# Designing a minibinder for a Fibrobacter amidase

The surface this binder covers is mostly loop. It lies near the N-terminus of an N-acetylmuramoyl-L-alanine amidase from Fibrobacter, with short stretches of strand alongside. The binder is a helical protein of 65 residues.

Target: MHMANYTNSPLVSYVALSPNKTTIRTHAIDTITIHCTAGQMSVESLGTHFANKAVMASSNYGIGKDGRIAMFVPESSRSWCSSNPENDHRAITIEVSSDDKSPYAVYSEAYDSLITLVADVCRRNGITQLRWKHDKSLVGKTDAEGKLLQNLTLHKWFANKACPGEFLEGHMSEIAEKVNALLQH

Starting binder: MKISKEELRRRIKAHVKVIREIYERYGYKGKLDENAFETVVYASMEDYKNDPHMMKLLKEILAEE

Predicted structure:
């Protein structure tokens, strides 16, 4: 007998629940998908955007340009974030405030918040290590123990988009390293 | 991709628990009485409002509380 056990990040300081979600997940949470907003935004502006049904999009969490963390879709629910239902059903999705043009740079406050949020999400969902190979062909592939070979995914792997942008994509190795250091405590 | 009835029920219960935690922590002072909490739960399940099976399970779960 398996029990679903969902929690949400205690790091959240702003909540704006989006209707743009699938309430019941069809997969356990085992993946993180980091997105850029393509606009330096507050968490309130992000919340207003995702609360609009016409947008047809959402993330679980958002990180404002000042580093505040918001929740738009609780972890018990699938967000509409990555243009791929299979990915979103297993992922926690995070929208990080970024510049609106290449390389979609992220301010240090938001970047630092991203590291702490991802570590918190991983710990609470039993993800003991982030694995990053930068290889789309490894999506969904597991090792002999059934653990994902890669548990970070990119929006651009599932849609013709720049998301998450060059800054976040180029820093994914560092993000994994820093998060893994926090998980070792 | 298919979820057993038993697992589906567990996931709805876990979702209701999550909504209670949000309700208590972020904006619901005082009462967890009949109108405030259950109204938020039903709103959070609106994507299933026209699914009688899901709504029956939800009602059963809320009655257990």
């Amino acid at each position: 007998m398996h029990m679903a056990n969902y929690t949400n990040s205690p790091l959240v300081s702003y909540v704006a629940l989006s209707p743009n979600k699938t309430t019941i997940r069809t997969h356990a949470i085992d993946t993180i998908t980091i997105h850029c907003t393509a606009g330096q935004m507050s968490v309130e502006s992000l919340g207003t955007h995702f609360a609009n049904k016409a947008v047809m999009a959402s993330s679980n969490y958002g990180i404002g340009k000042d580093g505040r963390i918001a929740m738009f879709v609780p972890e018990s629910s699938r967000s509409w974030c990555s243009s791929n239902p299979e990915n979103d059903h297993r992922a926690i999705t995070i929208e990080v405030s970024s510049d609106d043009k290449s390389p979609y740079a992220v301010y240090s406050e938001a970047y630092d918040s991203l590291i702490t949020l991802v570590a918190d999400v991983c710990r609470r969902n039993g993800i003991t290590q982030l694995r990053w190979k930068h290889d789309k062909s490894l999506v969904g592939k597991t090792d002999a123990e059934g653990k994902l070979l890669q548990n970070l995914t990119l929006h651009k792997w599932f849609a013709n988009k720049a998301c998450p942008g060059e800054f976040l994509e180029g820093h994914m190795s560092e993000i994994a390293e820093k998060v893994n250091a926090l998980l070792q405590h | 991709m298919k979820i057993s009835k038993e697992e589906l029920r567990r996931r709805i219960k876990a979702h209701v628990k999550v909504i209670r935690e949000i309700y208590e922590r972020y904006g619901y002072k005082g009462k967890l009485d009949e109108n405030a909490f259950e109204t938020v739960v039903y709103a959070s399940m609106e994507d299933y409002k026209n699914d009688p099976h899901m709504m029956k399970l939800l009602k059963e779960i809320l009655a257990e509380e």

All structures and effects on binding here are computational predictions, not measured results. Each step edits the template, meaning the best design so far. Residues belong to the binder unless marked as the target's.

## Helix 1 and helix 3

Step 1 combines V18I and D47E. V18 rests against target Y6 and P74, while D47 forms a salt bridge with target K21 and hydrogen bonds with target T23. The variant ranks far lower, with no reliable placement on the target. Both edits keep the chemistry but add a carbon, so fit may be tight at either site.

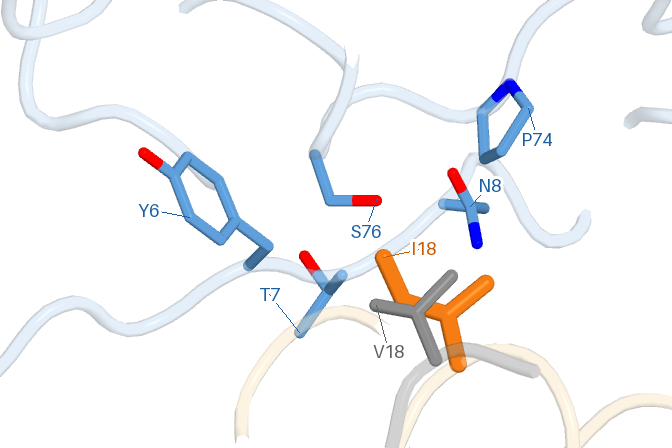
V18I laid onto the template's pose near target Y6 and P74, with the old side chain gray, the new one orange and the target blue. Dashes in these pictures mark polar contacts in a single prediction; only those that persist from model to model count as bonds in the text.

Step 2 makes I19V and S44T. I19 has no lasting target contact, and the backbone of S44 hydrogen bonds to target K21 and T23. The pair is predicted to boost binding greatly and becomes the template. T44 and H15 now lean on target I24, R11 reaches target Y6, and Y28 meets target L17, while V18, Y26 and M45 give up contacts. V19 stays off the target. The binder may be seated better overall, but neither edit can claim the credit alone.

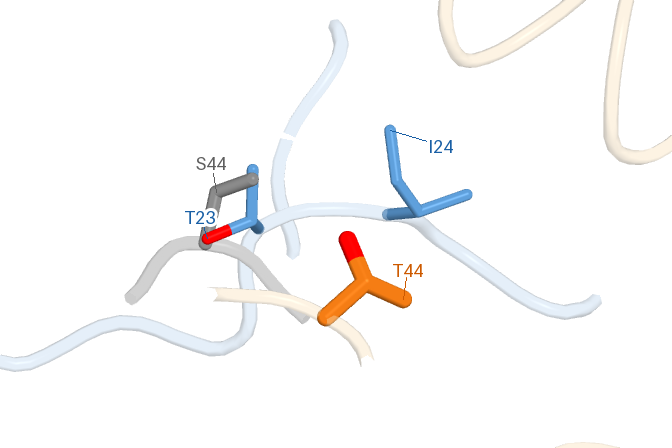
S44T beside target T23 and I24, with the old binder laid onto the new pose.

Step 3 tries R11Q and M54L. R11 lies against target Y6 and I24 and hydrogen bonds to the backbone of target R25, and M54 touches target T26. Predicted binding diminishes sharply. Q11 meets target A4 and I24 but loses the hydrogen bond, L54 only grazes target T26, and neither Q11 nor A14 touches target Y6. The shorter side chains probably lack the reach.

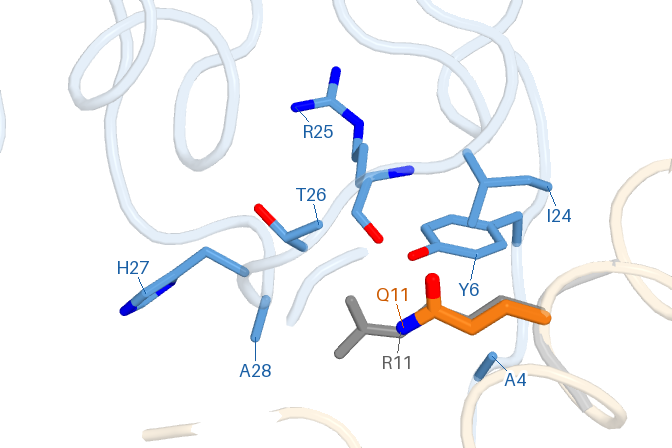
R11Q among target A4, Y6, I24 and R25.

Step 4 brings D47S and Y48R. D47 touches target T22 and hydrogen bonds to target T23. Y48 contacts target T22, T26 and H89 and hydrogen bonds to the backbone of target I24. This design ranks far lower, and its position on the target is uncertain. Removing a carboxylate and an aromatic ring together plausibly undoes helix 3's hold on the loop.

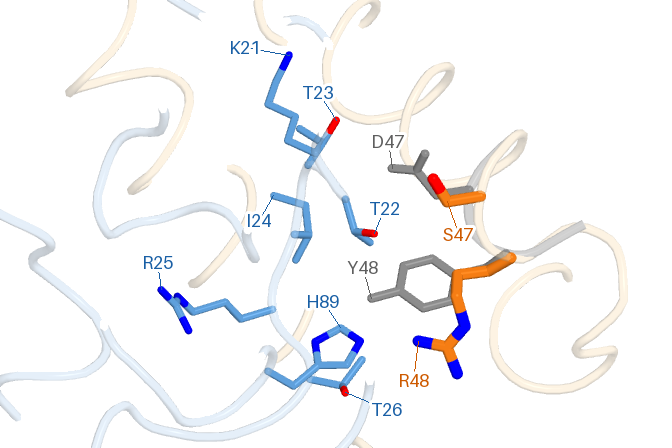
Y48R and D47S laid onto the template's pose beside target residues K21 to T26.

## Along the face of helix 1

In step 5, V18F replaces a valine resting on target Y6, and R25Y an arginine that brushes target P10. The pair is predicted to diminish binding severely, and no dependable complex emerges. Phenylalanine may crowd position 18, though the tyrosine could also be responsible.

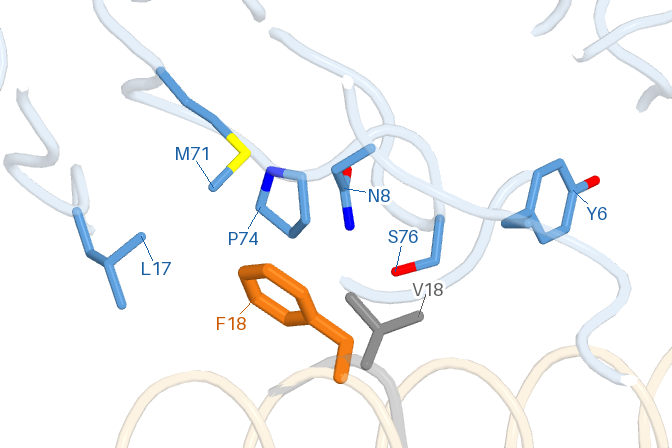
V18F near target Y6, M71 and P74.

Step 6 introduces L8F and R10K, where L8 skims target I24 and R10 contacts target A4. The result ranks far below the template. Neither new residue holds onto the target, the binder shifts, and Y48 loses its contacts with target T22, I24 and T26. A bulky ring at position 8 could be disturbing how the helices sit together.

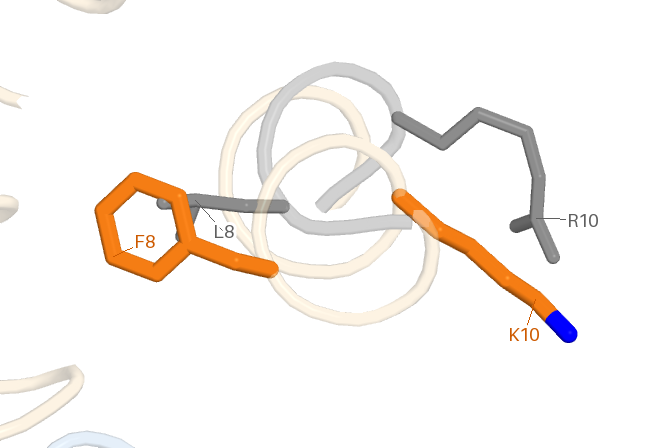
R10K and L8F with the old binder laid onto the new pose, and no target residue close enough to draw.

Step 7 pairs R10A with Y42K, changing the arginine against target A4 and a tyrosine with no regular target contact. The variant ranks higher and is carried forward. A10 touches target M3 and A14 settles against target A4, while V40 leaves target I24. A small, helix-favoring alanine may accommodate the target's N-terminus, although K42, still off the target, could help indirectly.

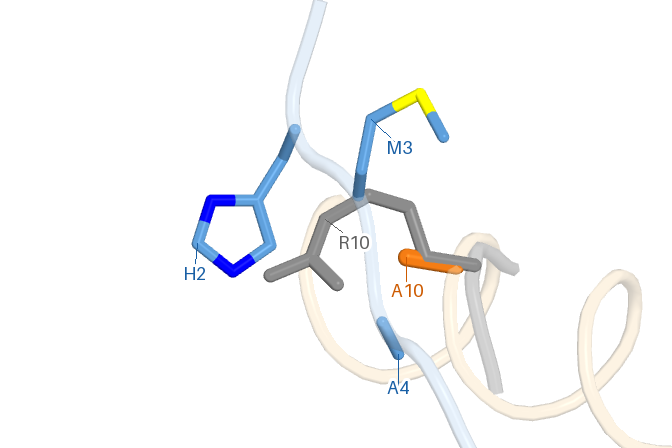
R10A next to target H2, M3 and A4.

## Helix 3 and the target's threonine-rich loop

Step 8 makes T44L and Y48N. T44 sits against target I24, and Y48 spans target T22 and T26 while hydrogen bonding to the backbone of target I24. A steep drop in binding is predicted, with no trustworthy docked structure. Asparagine probably cannot stand in for tyrosine's long side chain, and leucine may be too big for its site.

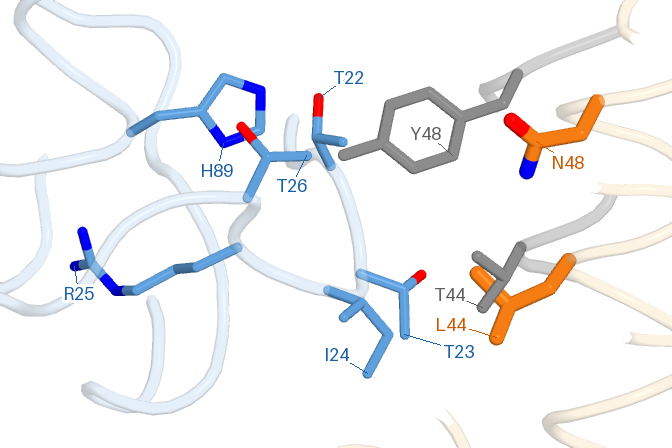
Y48N and T44L beside target residues T22 to T26.

Step 9 couples E6R, at a position without a persistent target contact, with T44S, which restores the original serine beside target I24. The ranking is essentially unchanged, and the template stays. R6 remains free of the target, S44 lightly touches target T23 and I24, V40 regains target I24, and D47 loses a hydrogen bond to target T23. Threonine's methyl thus looks dispensable here, a caution against crediting it for step 2.

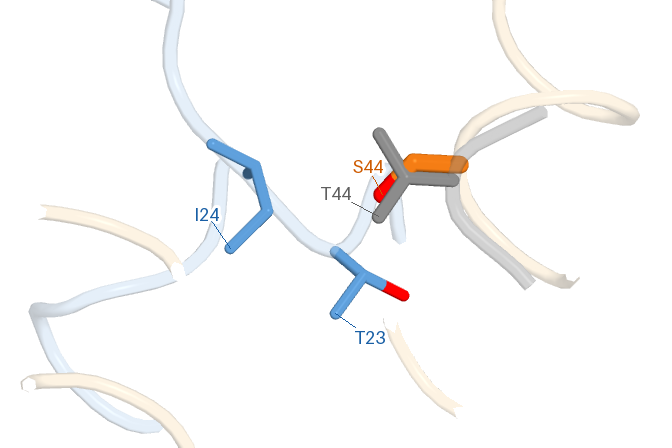
T44S near target T23 and I24.

Step 10 tests E7H and Y48V. E7 makes no consistent target contact, whereas Y48 holds target T22, I24 and T26. The edits are predicted to diminish binding. H7 picks up target H2 and V40 meets target I24, but V48 falls out of contact. As with the other replacements at 48, losing tyrosine's broad ring and hydrogen bond is a likely cost.

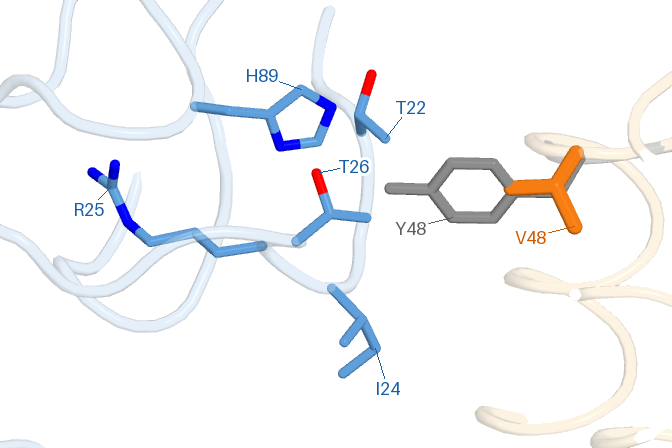
Y48V with target T22, I24, T26 and H89.

## Helix 1 around target Y6

Step 11 applies E7A to that same uninvolved glutamate and V18G to the valine on target Y6. The design ranks lower. G18 merely grazes target N8 and A14 loses target A4, although R25 and Y26 gain hydrogen bonds to the target backbone. Glycine removes a nonpolar contact and tends to loosen helices. Together with steps 1 and 5, this suggests valine is about the size that fits.

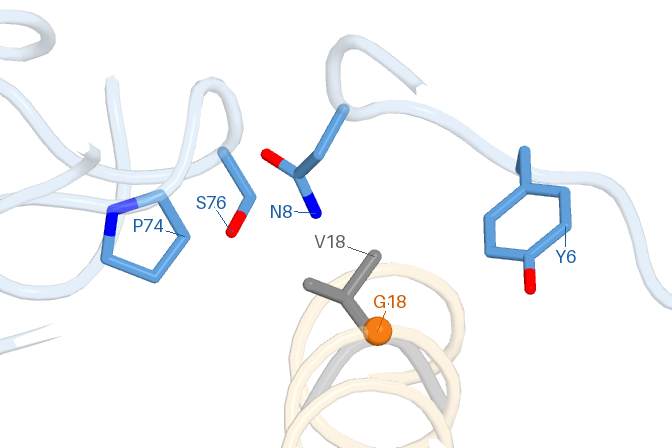
V18G near target Y6, N8 and P74.

Step 12 joins R11K with I22F. R11 touches target A4, Y6, I24 and H27 and hydrogen bonds to the backbone of target R25, while I22 lies on target M71 and P74. Predicted binding diminishes greatly. K11 hydrogen bonds to target Y6 instead and loses target H27. F22 contacts target V15, L17 and M71 but leaves target P74. Like glutamine, lysine misses the backbone bond, hinting that charge alone cannot replace arginine's guanidinium group, though the larger F22 may share the blame.

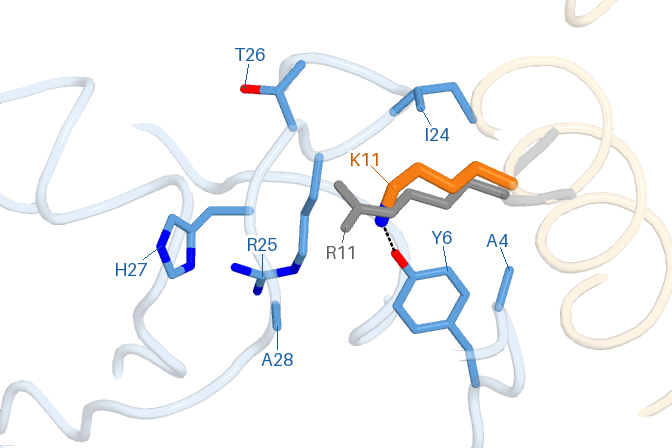
R11K among target Y6, I24, R25 and H27.

## The connecting loop and the patch at target L17

Step 13 makes N35Y and A36N in a binder loop, where neither residue keeps contact with the target. The pair is predicted to boost binding and becomes the template. Y35 just brushes target T23, and N36 stays clear. Elsewhere, I22 and Y23 gain target L17 as R11 lets go of target I24. The effect may be indirect, since the edited residues' own contacts explain little.

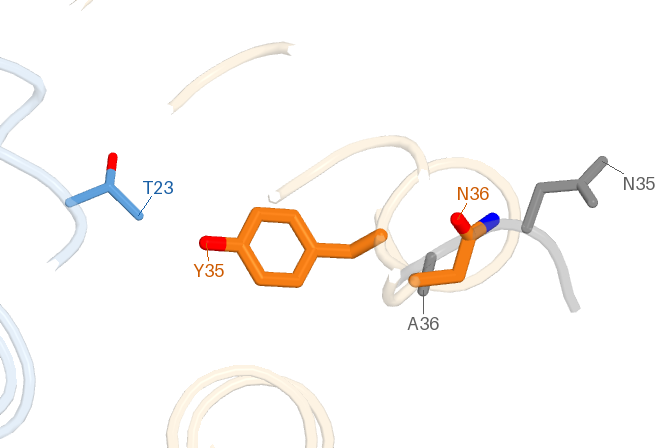
N35Y and A36N near target T23, with the old binder laid onto the new pose.

Step 14 tries I12W and Y28F. I12 nestles against target I24, and Y28 both touches target L17 and hydrogen bonds to its backbone. The variant ranks much lower. W12 hardly reaches target I24, F28 moves to target V15, and I22 loses target L17. Phenylalanine lacks the hydroxyl that presumably holds Y28 in place, and tryptophan may fit poorly where isoleucine sat.

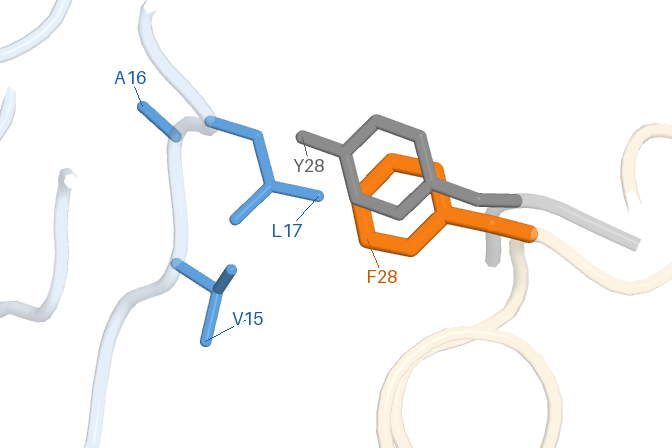
Y28F beside target V15, A16 and L17.

Step 15 changes Y23, which contacts target L17, and T44, which contacts target I24, through Y23F and T44A. Predicted binding holds about level, and the template is retained. F23 keeps target L17, so the ring seems sufficient there. A44 only skims target I24, but V40 touches it again, perhaps compensating.

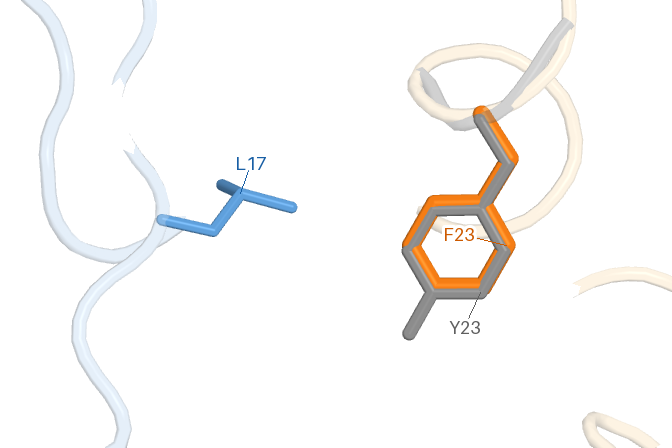
Y23F against target L17.

Step 16 combines S4R and I22T. S4 grazes target H2, and I22 rests on target L17, M71 and P74. The design ranks about the same, and neither edit is kept. R4 is off the target, the binder's T22 trades the nonpolar contacts for a hydrogen bond to target N8, and V18 gains target T7. These new contacts may offset the lost ones.

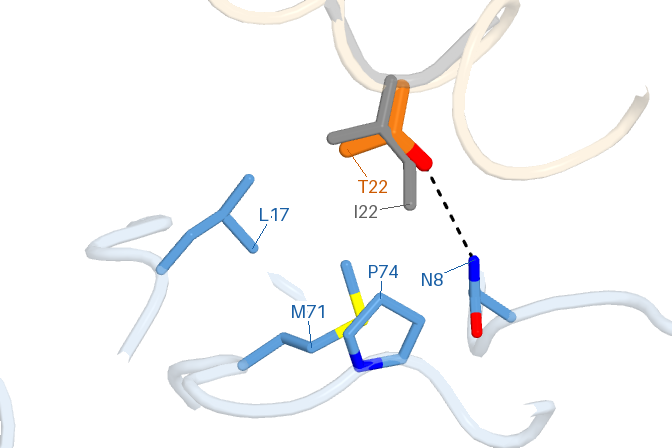
I22T among target N8, L17, M71 and P74.

## The whole interface

The best design comes from step 13 and carries R10A, I19V, N35Y, A36N, Y42K and S44T. It ranks far higher than the start, and its interface is predicted with confidence.

Final binder: MKISKEELRARIKAHVKVVREIYERYGYKGKLDEYNFETVVKATMEDYKNDPHMMKLLKEILAEE

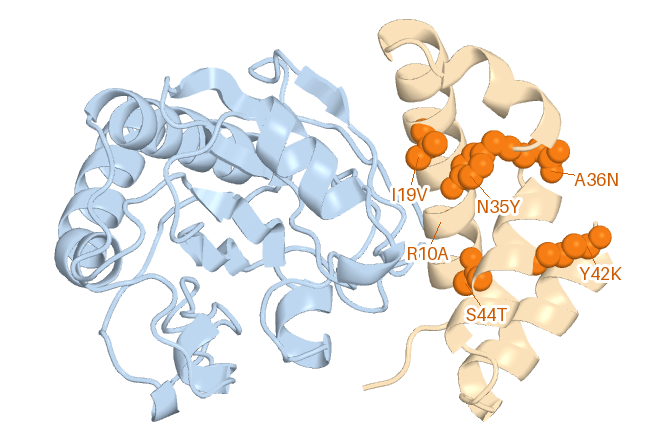
The final complex, with the target pale blue, the binder pale orange and the side chains that differ from the start as orange spheres.

Because every step makes two edits, preferences at single positions are inferences. The predictions favor a binder that hydrogen bonds to the target's loop backbone: arginine at 11 for target R25, aspartate at 47 for target T23, tyrosine at 48 for target I24 and tyrosine at 28 for target L17. H15, which hydrogen bonds to target S76, is never varied.

Around these, the predictions favor modest nonpolar side chains, with valine at 18 on target Y6, isoleucine at 12 on target I24 and alanine at 10 by the target's N-terminus. Position 44 accepts serine, threonine or alanine, 23 takes tyrosine or phenylalanine, and 22 takes isoleucine or threonine. The predictions argue against replacing the backbone-bonding residues, even with close relatives, against glycine at 18, and against extra bulk at 8, 12, 18, 22 or 44.